Nanobody mutations against a Hydrogenophaga protein

The starting design is a nanobody that sits against the strands and adjoining loops of its target, a carboxypeptidase regulatory-like domain-containing protein from Hydrogenophaga.

Target: MPPFLSRPAARWAPVLLTGALAWPGLSSAHSLLLVCQPAADNMVQCKGEFSDGSDAAGMAVSVKAYDERVLAKGTLGGDSTWRFHPPEGEYFVRLEDGGEHSVEVDHTDVKP

Starting design: QWQLVESGGGLVQAGGSLRLSCTASGFTGDISRMGWYRQTAGNEREWVAFIYSGGTTYYADSVKGRFTISRDNAKNTVYLQMNSLKPEDTAVYYCAAYVRYGRIIVIYWGQGTPVTVSS

Structure prediction before any mutation:
């Protein structure tokens, strides 16, 4: 085998470069954001988005008690919002992308 | 630079006990709660227990009465005392910290500590 050919394949263990192309760090501006505010009819409306401005339509959203009981769940609509009737007592709203990004808003942070 | 450092995993016979520790450091936000999840191969992570900054604790039904979560504020460390262990408690246990930045809480994960309960 010519040493020349081993160069391309082995060096292209740019699998390392895959790590470098990677993901890492360069533009981690893709953070998940969540804001929840009081809305009409004694409801709460939450809006999700990514920090780069892309929308979060269809992402999983839930209302949970502090003991992790699911009190309501759904998905963000086409306008990246979701509404629910707030439960009595303590709760939080969780928005998740099914991967490593999860964010919450505690009920005490539901503010205009 | 934040860290979550877990320890205390290992091999133990059914009916035995282990104590897991997780020390948090370097977070710029306020830790809202800390706790433990566990995961077996091919399954989603399962919540186990939380302790909130105010001291209130919560447990999954599968561990109530056997596991106790506690906190040492001086060491910024959370413990999971696991008693009466069963083979079905075998999993990788992950520390999680829920950290507040303004109106949003972000979840951070430790690297995991394996626990094996032999029958």
């Amino acid at each position: 085998m010519p040493p020349f050919l081993s160069r391309p394949a082995a060096r292209w263990a740019p699998v390392l470069l895959t790590g470098a192309l990677a993901w890492p760090g360069l533009s981690s501006a893709h953070s998940l954001l969540l804001v929840c505010q009081p809305a009409a009819d004694n409801m709460v409306q939450c809006k999700g988005e990514f920090s780069d401005g892309s929308d979060a339509a269809g992402m999983a959203v839930s209302v949970k008690a502090y003991d992790e009981r699911v009190l309501a769940k759904g998905t963000l609509g086409g306008d990246s919002t979701w509404r629910f009737h707030p439960p009595e007592g303590e709760y939080f709203v969780r928005l998740e992308d099914g991967g490593e990004h999860s964010v919450e808003v505690d009920h005490t942070d539901v503010k205009p | 630079q934040w860290q979550l450092v877990e320890s205390g995993g290992g091999l133990v016979q059914a009916g035995g006990s282990l104590r897991l520790s997780c020390t948090a450091s370097g977070f710029t936000g306020d830790i809202s709660r800390m706790g433990w999840y566990r995961q077996t191969a091919g399954n989603e992570r399962e919540w186990v227990a939380f302790i909130y900054s105010g001291g209130t604790t919560y447990y999954a039904d599968s561990v109530k009465g056997r596991f106790t979560i506690s906190r040492d504020n001086a060491k910024n460390t959370v413990y999971l005392q696991m008693n009466s262990l069963k083979p079905e408690d075998t999993a990788v246990y992950y520390c999680a910290a829920y950290v507040r930045y303004g109106r949003i809480i972000v979840i951070y994960w430790g690297q995991g500590t394996p626990v094996t309960v032999s029958s």

Numbering is sequential along each chain and follows no antibody scheme. The binder's CDR3 loop runs along the target strand containing Ser102 to Glu104 and reaches Asp109. Its CDR2 aromatics and framework Trp47 cover the target loop from Tyr66 to Glu68, while Arg33 of CDR1 faces a patch of mixed charge.

All structures and binding effects here are computed estimates that await experimental confirmation. Each mutant is made from and compared with the running best, initially the starting design, and only mutations predicted to be beneficial carry forward.

1. Binder Arg33 forms salt bridges with target Glu68 and Glu104, touches Phe92 and lies near the like-charged Arg94; what does arginine 33 to lysine do? Prediction: binding is improved, and this mutant becomes the running best. The pose shifts, with Lys33 keeping the Glu104 bridge and remaining near Arg94. The slimmer cation may fit better, though the contacts alone do not explain the gain.

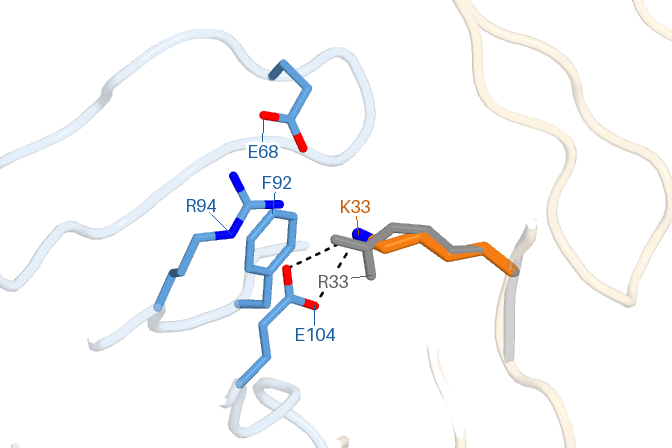
Arginine 33 to lysine (old side chain gray, new orange), with the old binder overlaid on the new pose and target Glu68, Phe92, Arg94 and Glu104 in blue. These views use one predicted model apiece and draw its polar contacts as dashes; the text goes by what most predictions agree on, which may be fewer bonds.

2. Asp30 in CDR1 has no steady contact with the target; what follows from aspartate 30 to threonine? Prediction: the mutation is neutral. Thr30 also lacks a steady partner, which suggests that the charge here matters little.

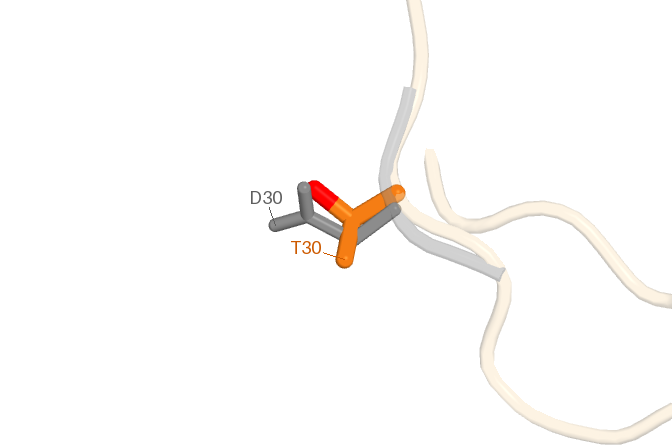
Aspartate 30 to threonine, with no target residue close enough to draw.

3. Arg103 in CDR3 rests against target Asp109 and Lys111; how does arginine 103 to leucine fare? Prediction: binding is reduced. Leu103 touches only Asp109, the pose shifts, and binder Ile107 loses contact with target Val103. A branched hydrocarbon may be a poor neighbor for this charged loop.

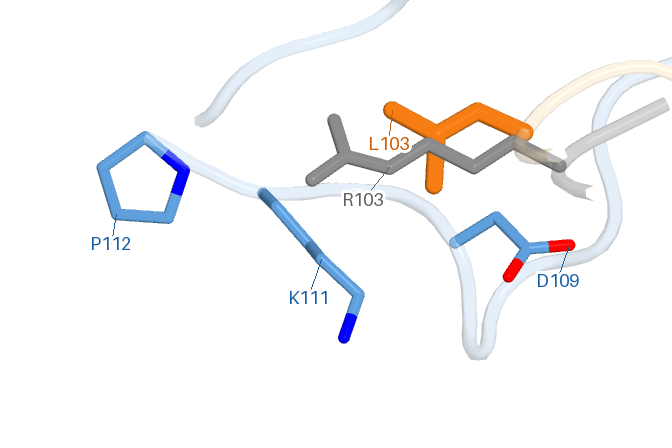
Arginine 103 to leucine, beside target Asp109, Lys111 and Pro112.

4. Binder Lys33 pairs with target Glu104 close to Arg94; what happens with lysine 33 to glutamate? Prediction: the mutation is strongly deleterious. The mutant cannot be placed reliably, so its contacts are unknown. Repulsion from target Glu68 and Glu104 probably outweighs any attraction to Arg94.

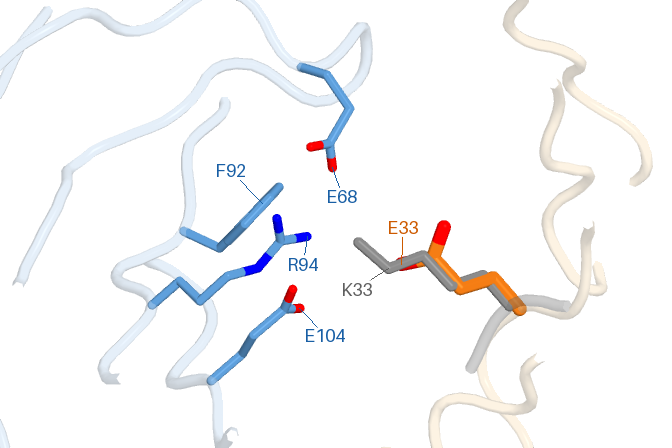
Lysine 33 to glutamate, overlaid on the earlier pose, with target Glu68, Phe92, Arg94 and Glu104.

5. Ser32 in CDR1 makes no consistent target contact; what is the effect of serine 32 to asparagine? Prediction: binding is improved, and Asn32 joins Lys33 in the running best. The pose shifts, but Asn32 has no steady partner to explain the gain. An indirect effect on loop shape is possible.

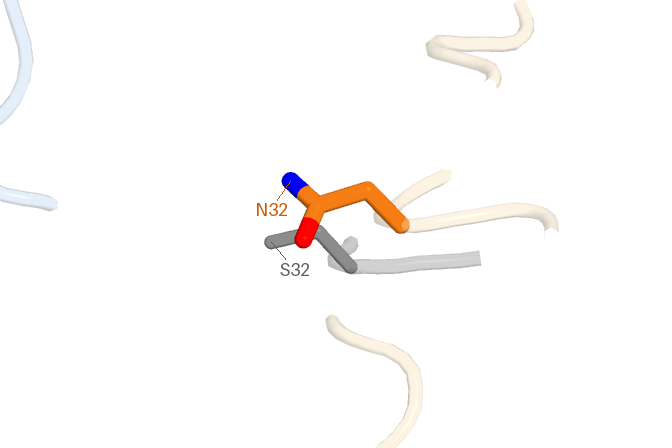
Serine 32 to asparagine, with no target residue near enough to show.

6. Arg100 in CDR3 forms a salt bridge with target Asp109; what does arginine 100 to glutamine do? Prediction: binding is essentially unchanged. In a shifted pose, Gln100 hydrogen bonds to Asp109, so a neutral donor can apparently stand in for the charge pair.

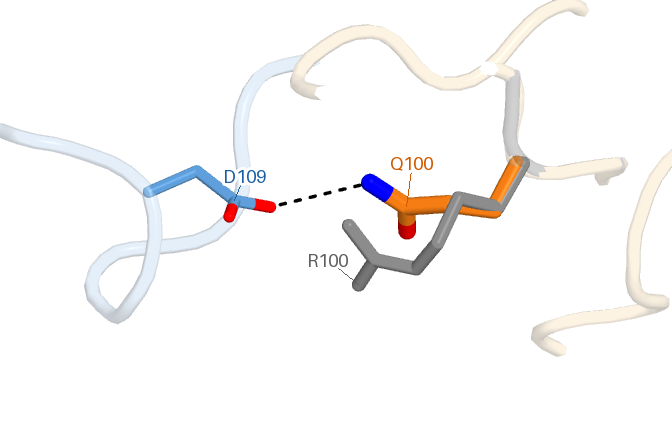
Arginine 100 to glutamine near target Asp109, with the old binder overlaid on the new pose.

7. Tyr52 in CDR2 lies against target Tyr66; how does tyrosine 52 to isoleucine compare? Prediction: binding is greatly reduced, and no dependable pose emerges. A short, branched side chain probably cannot replace the broad ring surface that meets Tyr66.

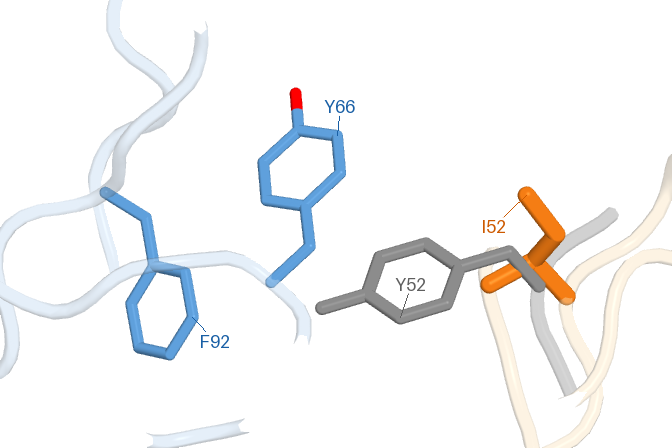
Tyrosine 52 to isoleucine, with target Tyr66 and Phe92.

8. Tyr98 in CDR3 leans on target Glu104; what comes of tyrosine 98 to threonine? Prediction: the effect is neutral. Thr98 only grazes Glu104, but binder Tyr37 gains a hydrogen bond to target Arg94, and binder Ile107 now touches Arg94 and Glu104. These contacts may offset the missing ring.

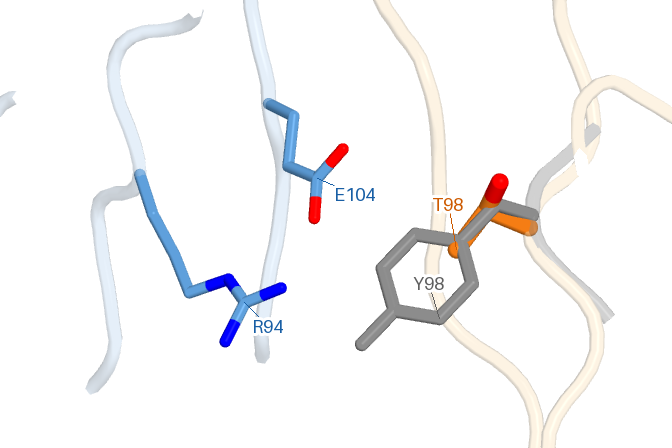
Tyrosine 98 to threonine, with target Arg94 and Glu104.

9. With binder Arg100 still paired to target Asp109, what does arginine 100 to aspartate do? Prediction: this mutation is deleterious. Asp100 puts a negative charge beside Asp109, which also loses its contact with binder Arg103. Repulsion is the likely cause, despite a hydrogen bond gained between binder Tyr52 and the backbone of target Tyr66.

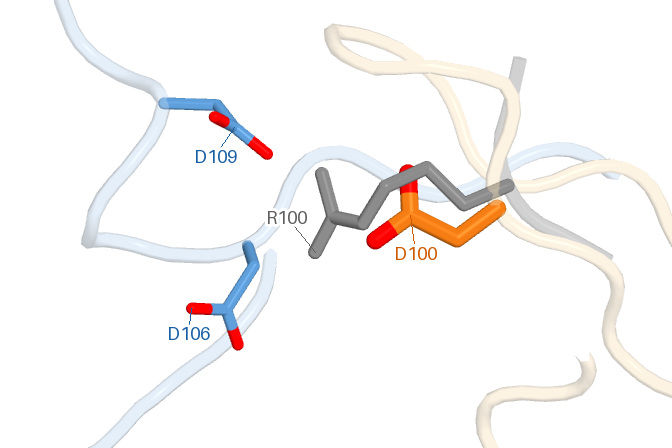
Arginine 100 to aspartate, near target Asp106 and Asp109.

10. At the same salt bridge to target Asp109, what about arginine 100 to histidine? Prediction: binding is sharply reduced. His100 scarcely reaches Asp109, the pose shifts, and binder Ile107 loses its backbone hydrogen bond with target Ser102. Mostly uncharged and less flexible than glutamine, histidine may be unable to aim a donor at the acid.

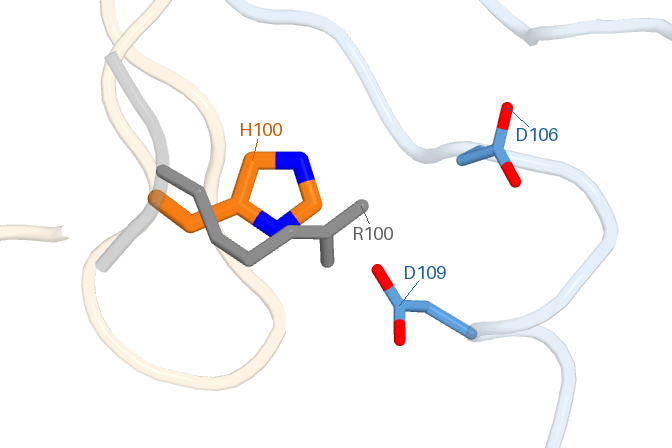
Arginine 100 to histidine, near target Asp106 and Asp109.

11. Binder Arg103 contacts target Asp109 and Lys111; what follows from arginine 103 to glycine? Prediction: binding is about unchanged. The pose shifts, and Gly103 merely brushes target Glu104, Val105 and Asp109. The arginine seems dispensable, so leucine's penalty more likely comes from the side chain it introduces.

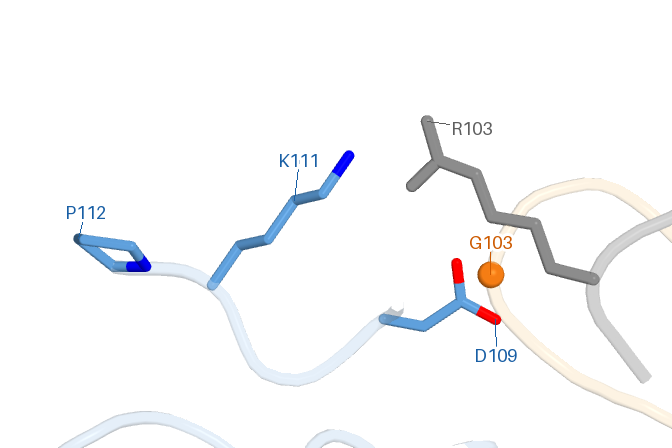
Arginine 103 to glycine, beside target Asp109, Lys111 and Pro112.

12. Thr28 in CDR1 touches target Ala22; how does threonine 28 to isoleucine fare? Prediction: the mutation is neutral. Ile28 has no steady contact in the shifted pose, and the backbone bond between binder Ile107 and target Ser102 is lost. The contacts do not explain why these losses are tolerated.

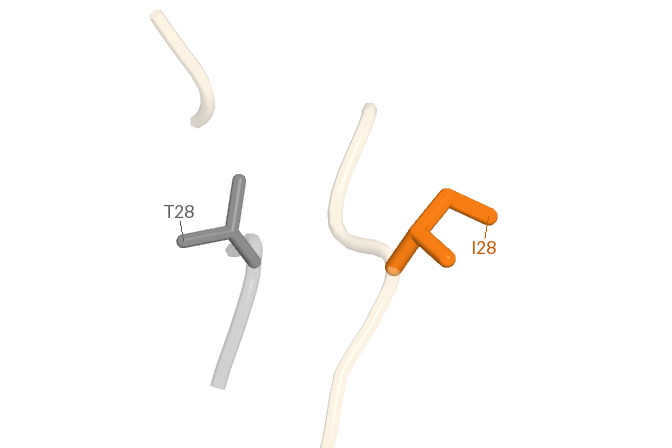
Threonine 28 to isoleucine, with the old binder overlaid on the new pose and no target residue close enough to draw.

13. Ile105 in CDR3 meets target Glu104 through both side-chain packing and a backbone hydrogen bond; what does isoleucine 105 to threonine do? Prediction: binding is reduced. The backbone bond survives but the packing disappears, probably because threonine is too short to cover the glutamate's carbon chain.

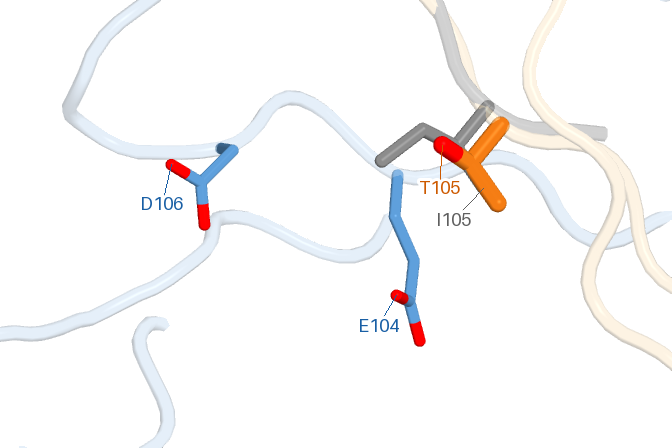
Isoleucine 105 to threonine, with target Glu104 and Asp106.

14. Ile107 in CDR3 rests on target Ser102 and bonds to it backbone to backbone; what happens with isoleucine 107 to arginine? Prediction: the mutation is beneficial and enters the running best. Arg107 keeps both contacts, adding a salt bridge to target Glu96 and a hydrogen bond to the Gly99 backbone. These polar links plausibly outweigh the contact lost between binder Ile104 and target Leu34.

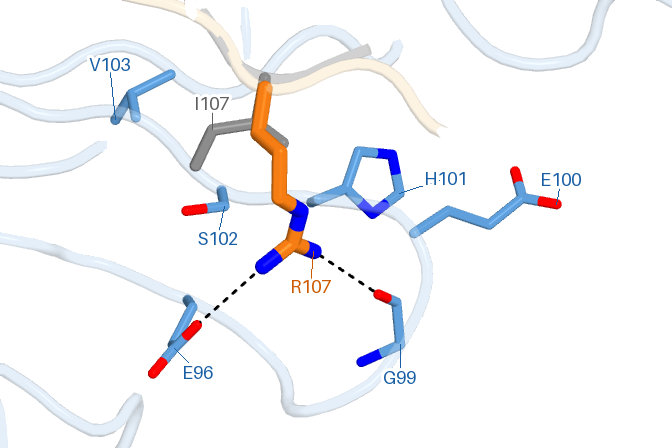
Isoleucine 107 to arginine, with target Glu96 and Gly99 through Val103.

15. Binder Tyr98 sits against target Glu104; what is the effect of tyrosine 98 to phenylalanine? Prediction: binding is effectively unchanged. Phe98 keeps that contact through a shift in pose, suggesting that the hydroxyl contributes little.

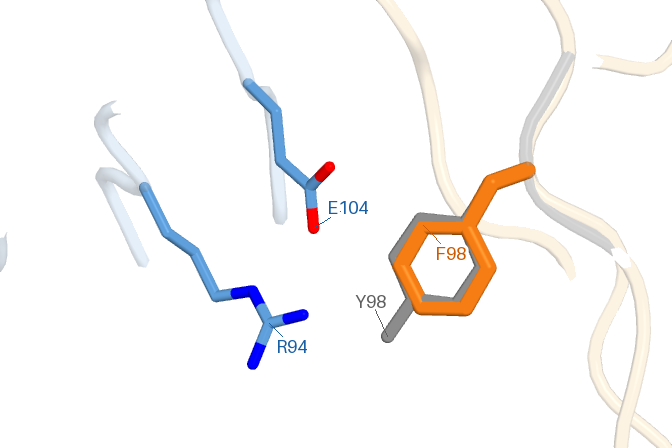
Tyrosine 98 to phenylalanine near target Arg94 and Glu104, with the old binder overlaid on the new pose.

16. Binder Arg107 engages target Glu96, Gly99 and Ser102; how does arginine 107 to lysine compare? Prediction: the exchange is neutral. Lys107 retains only the Ser102 contacts, while binder Ile104 regains target Leu34. Either that packing compensates, or a long, positive side chain matters more than arginine's particular bonds.

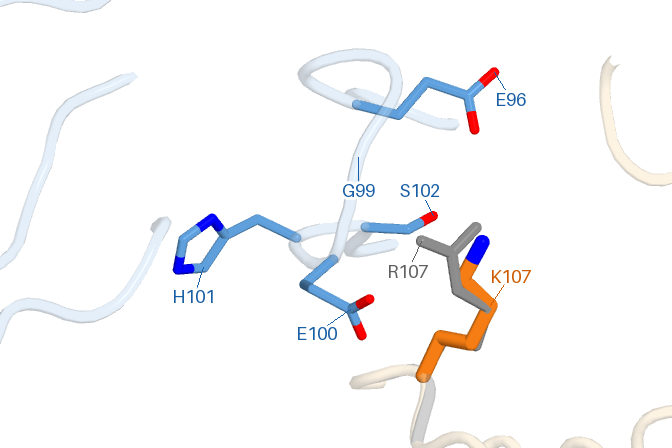
Arginine 107 to lysine, with target Glu96 and Gly99 through Ser102.

17. Binder Ile105 holds target Glu104 by backbone and side chain; what comes of isoleucine 105 to lysine? Prediction: binding is roughly unchanged. Lys105 keeps both contacts and forms salt bridges with target Glu104 and Asp106, while binder Tyr98 gains hydrogen bonds to target Arg94 and Ser102. The cost of stripping water from these groups may cancel their benefit.

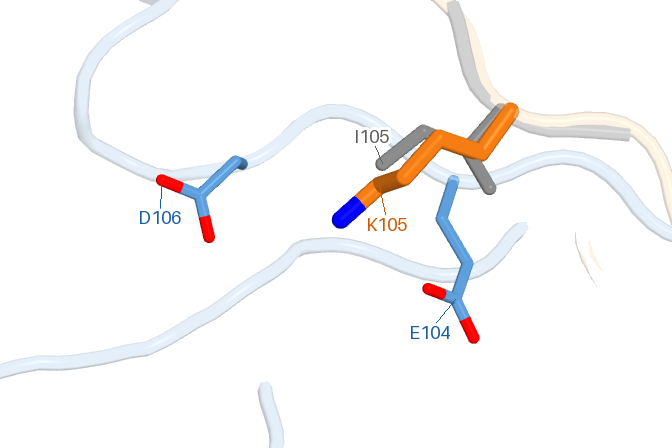
Isoleucine 105 to lysine, with target Glu104 and Asp106.

18. Phe50 in CDR2 presses against target Glu68; what does phenylalanine 50 to arginine do? Prediction: the mutation is deleterious. Arg50 keeps the contact and adds a salt bridge to Glu68, and binder Arg103 gains a hydrogen bond to the backbone of target Pro112. However, Arg50 lies near target Arg94, and that repulsion or the loss of the ring may outweigh the new bonds.

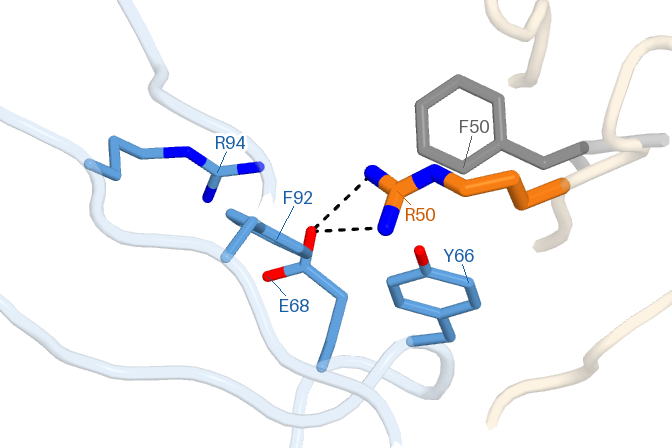
Phenylalanine 50 to arginine, with target Tyr66, Glu68, Phe92 and Arg94.

The best design overall is mutant 14: QWQLVESGGGLVQAGGSLRLSCTASGFTGDINKMGWYRQTAGNEREWVAFIYSGGTTYYADSVKGRFTISRDNAKNTVYLQMNSLKPEDTAVYYCAAYVRYGRIIVRYWGQGTPVTVSS

It carries serine 32 to asparagine, arginine 33 to lysine and isoleucine 107 to arginine. Its predicted binding is greatly improved over the start, and its interface is modelled with confidence.

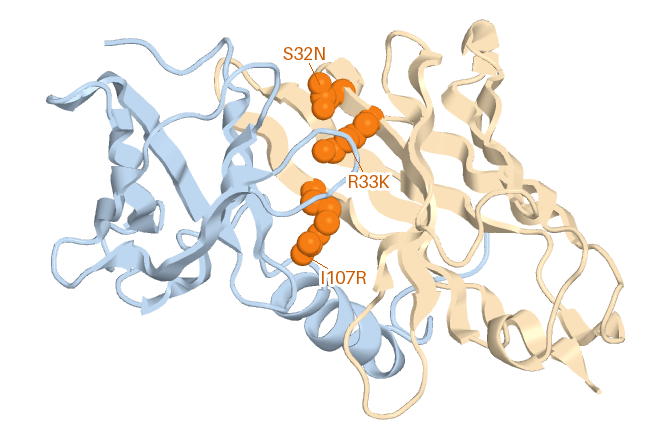
The final complex, with the target pale blue, the binder pale orange and the side chains of binder Asn32, Lys33 and Arg107 as orange spheres.

For this target, the predictions favor a CDR3 whose positions 105 and 107 bond backbone to backbone with target Glu104 and Ser102. Binder position 105 does best with enough length to pack, as in isoleucine or lysine, and 107 with arginine or lysine. They also favor binder Lys33 facing target Glu104, Asn32 beside that lysine, a flexible donor such as arginine or glutamine at 100 for target Asp109, and aromatic rings at 50 and 52 against target Glu68 and Tyr66. Binder positions 28, 30 and 98 tolerate the mutations tried.

The predictions disfavor acids at binder positions 33 and 100, histidine at 100, isoleucine at 52, leucine at 103, threonine at 105 and arginine at 50. Although the site is rich in acids, an extra salt bridge does not by itself improve predicted binding, so each added charge should be weighed against its neighbors and the packing it replaces.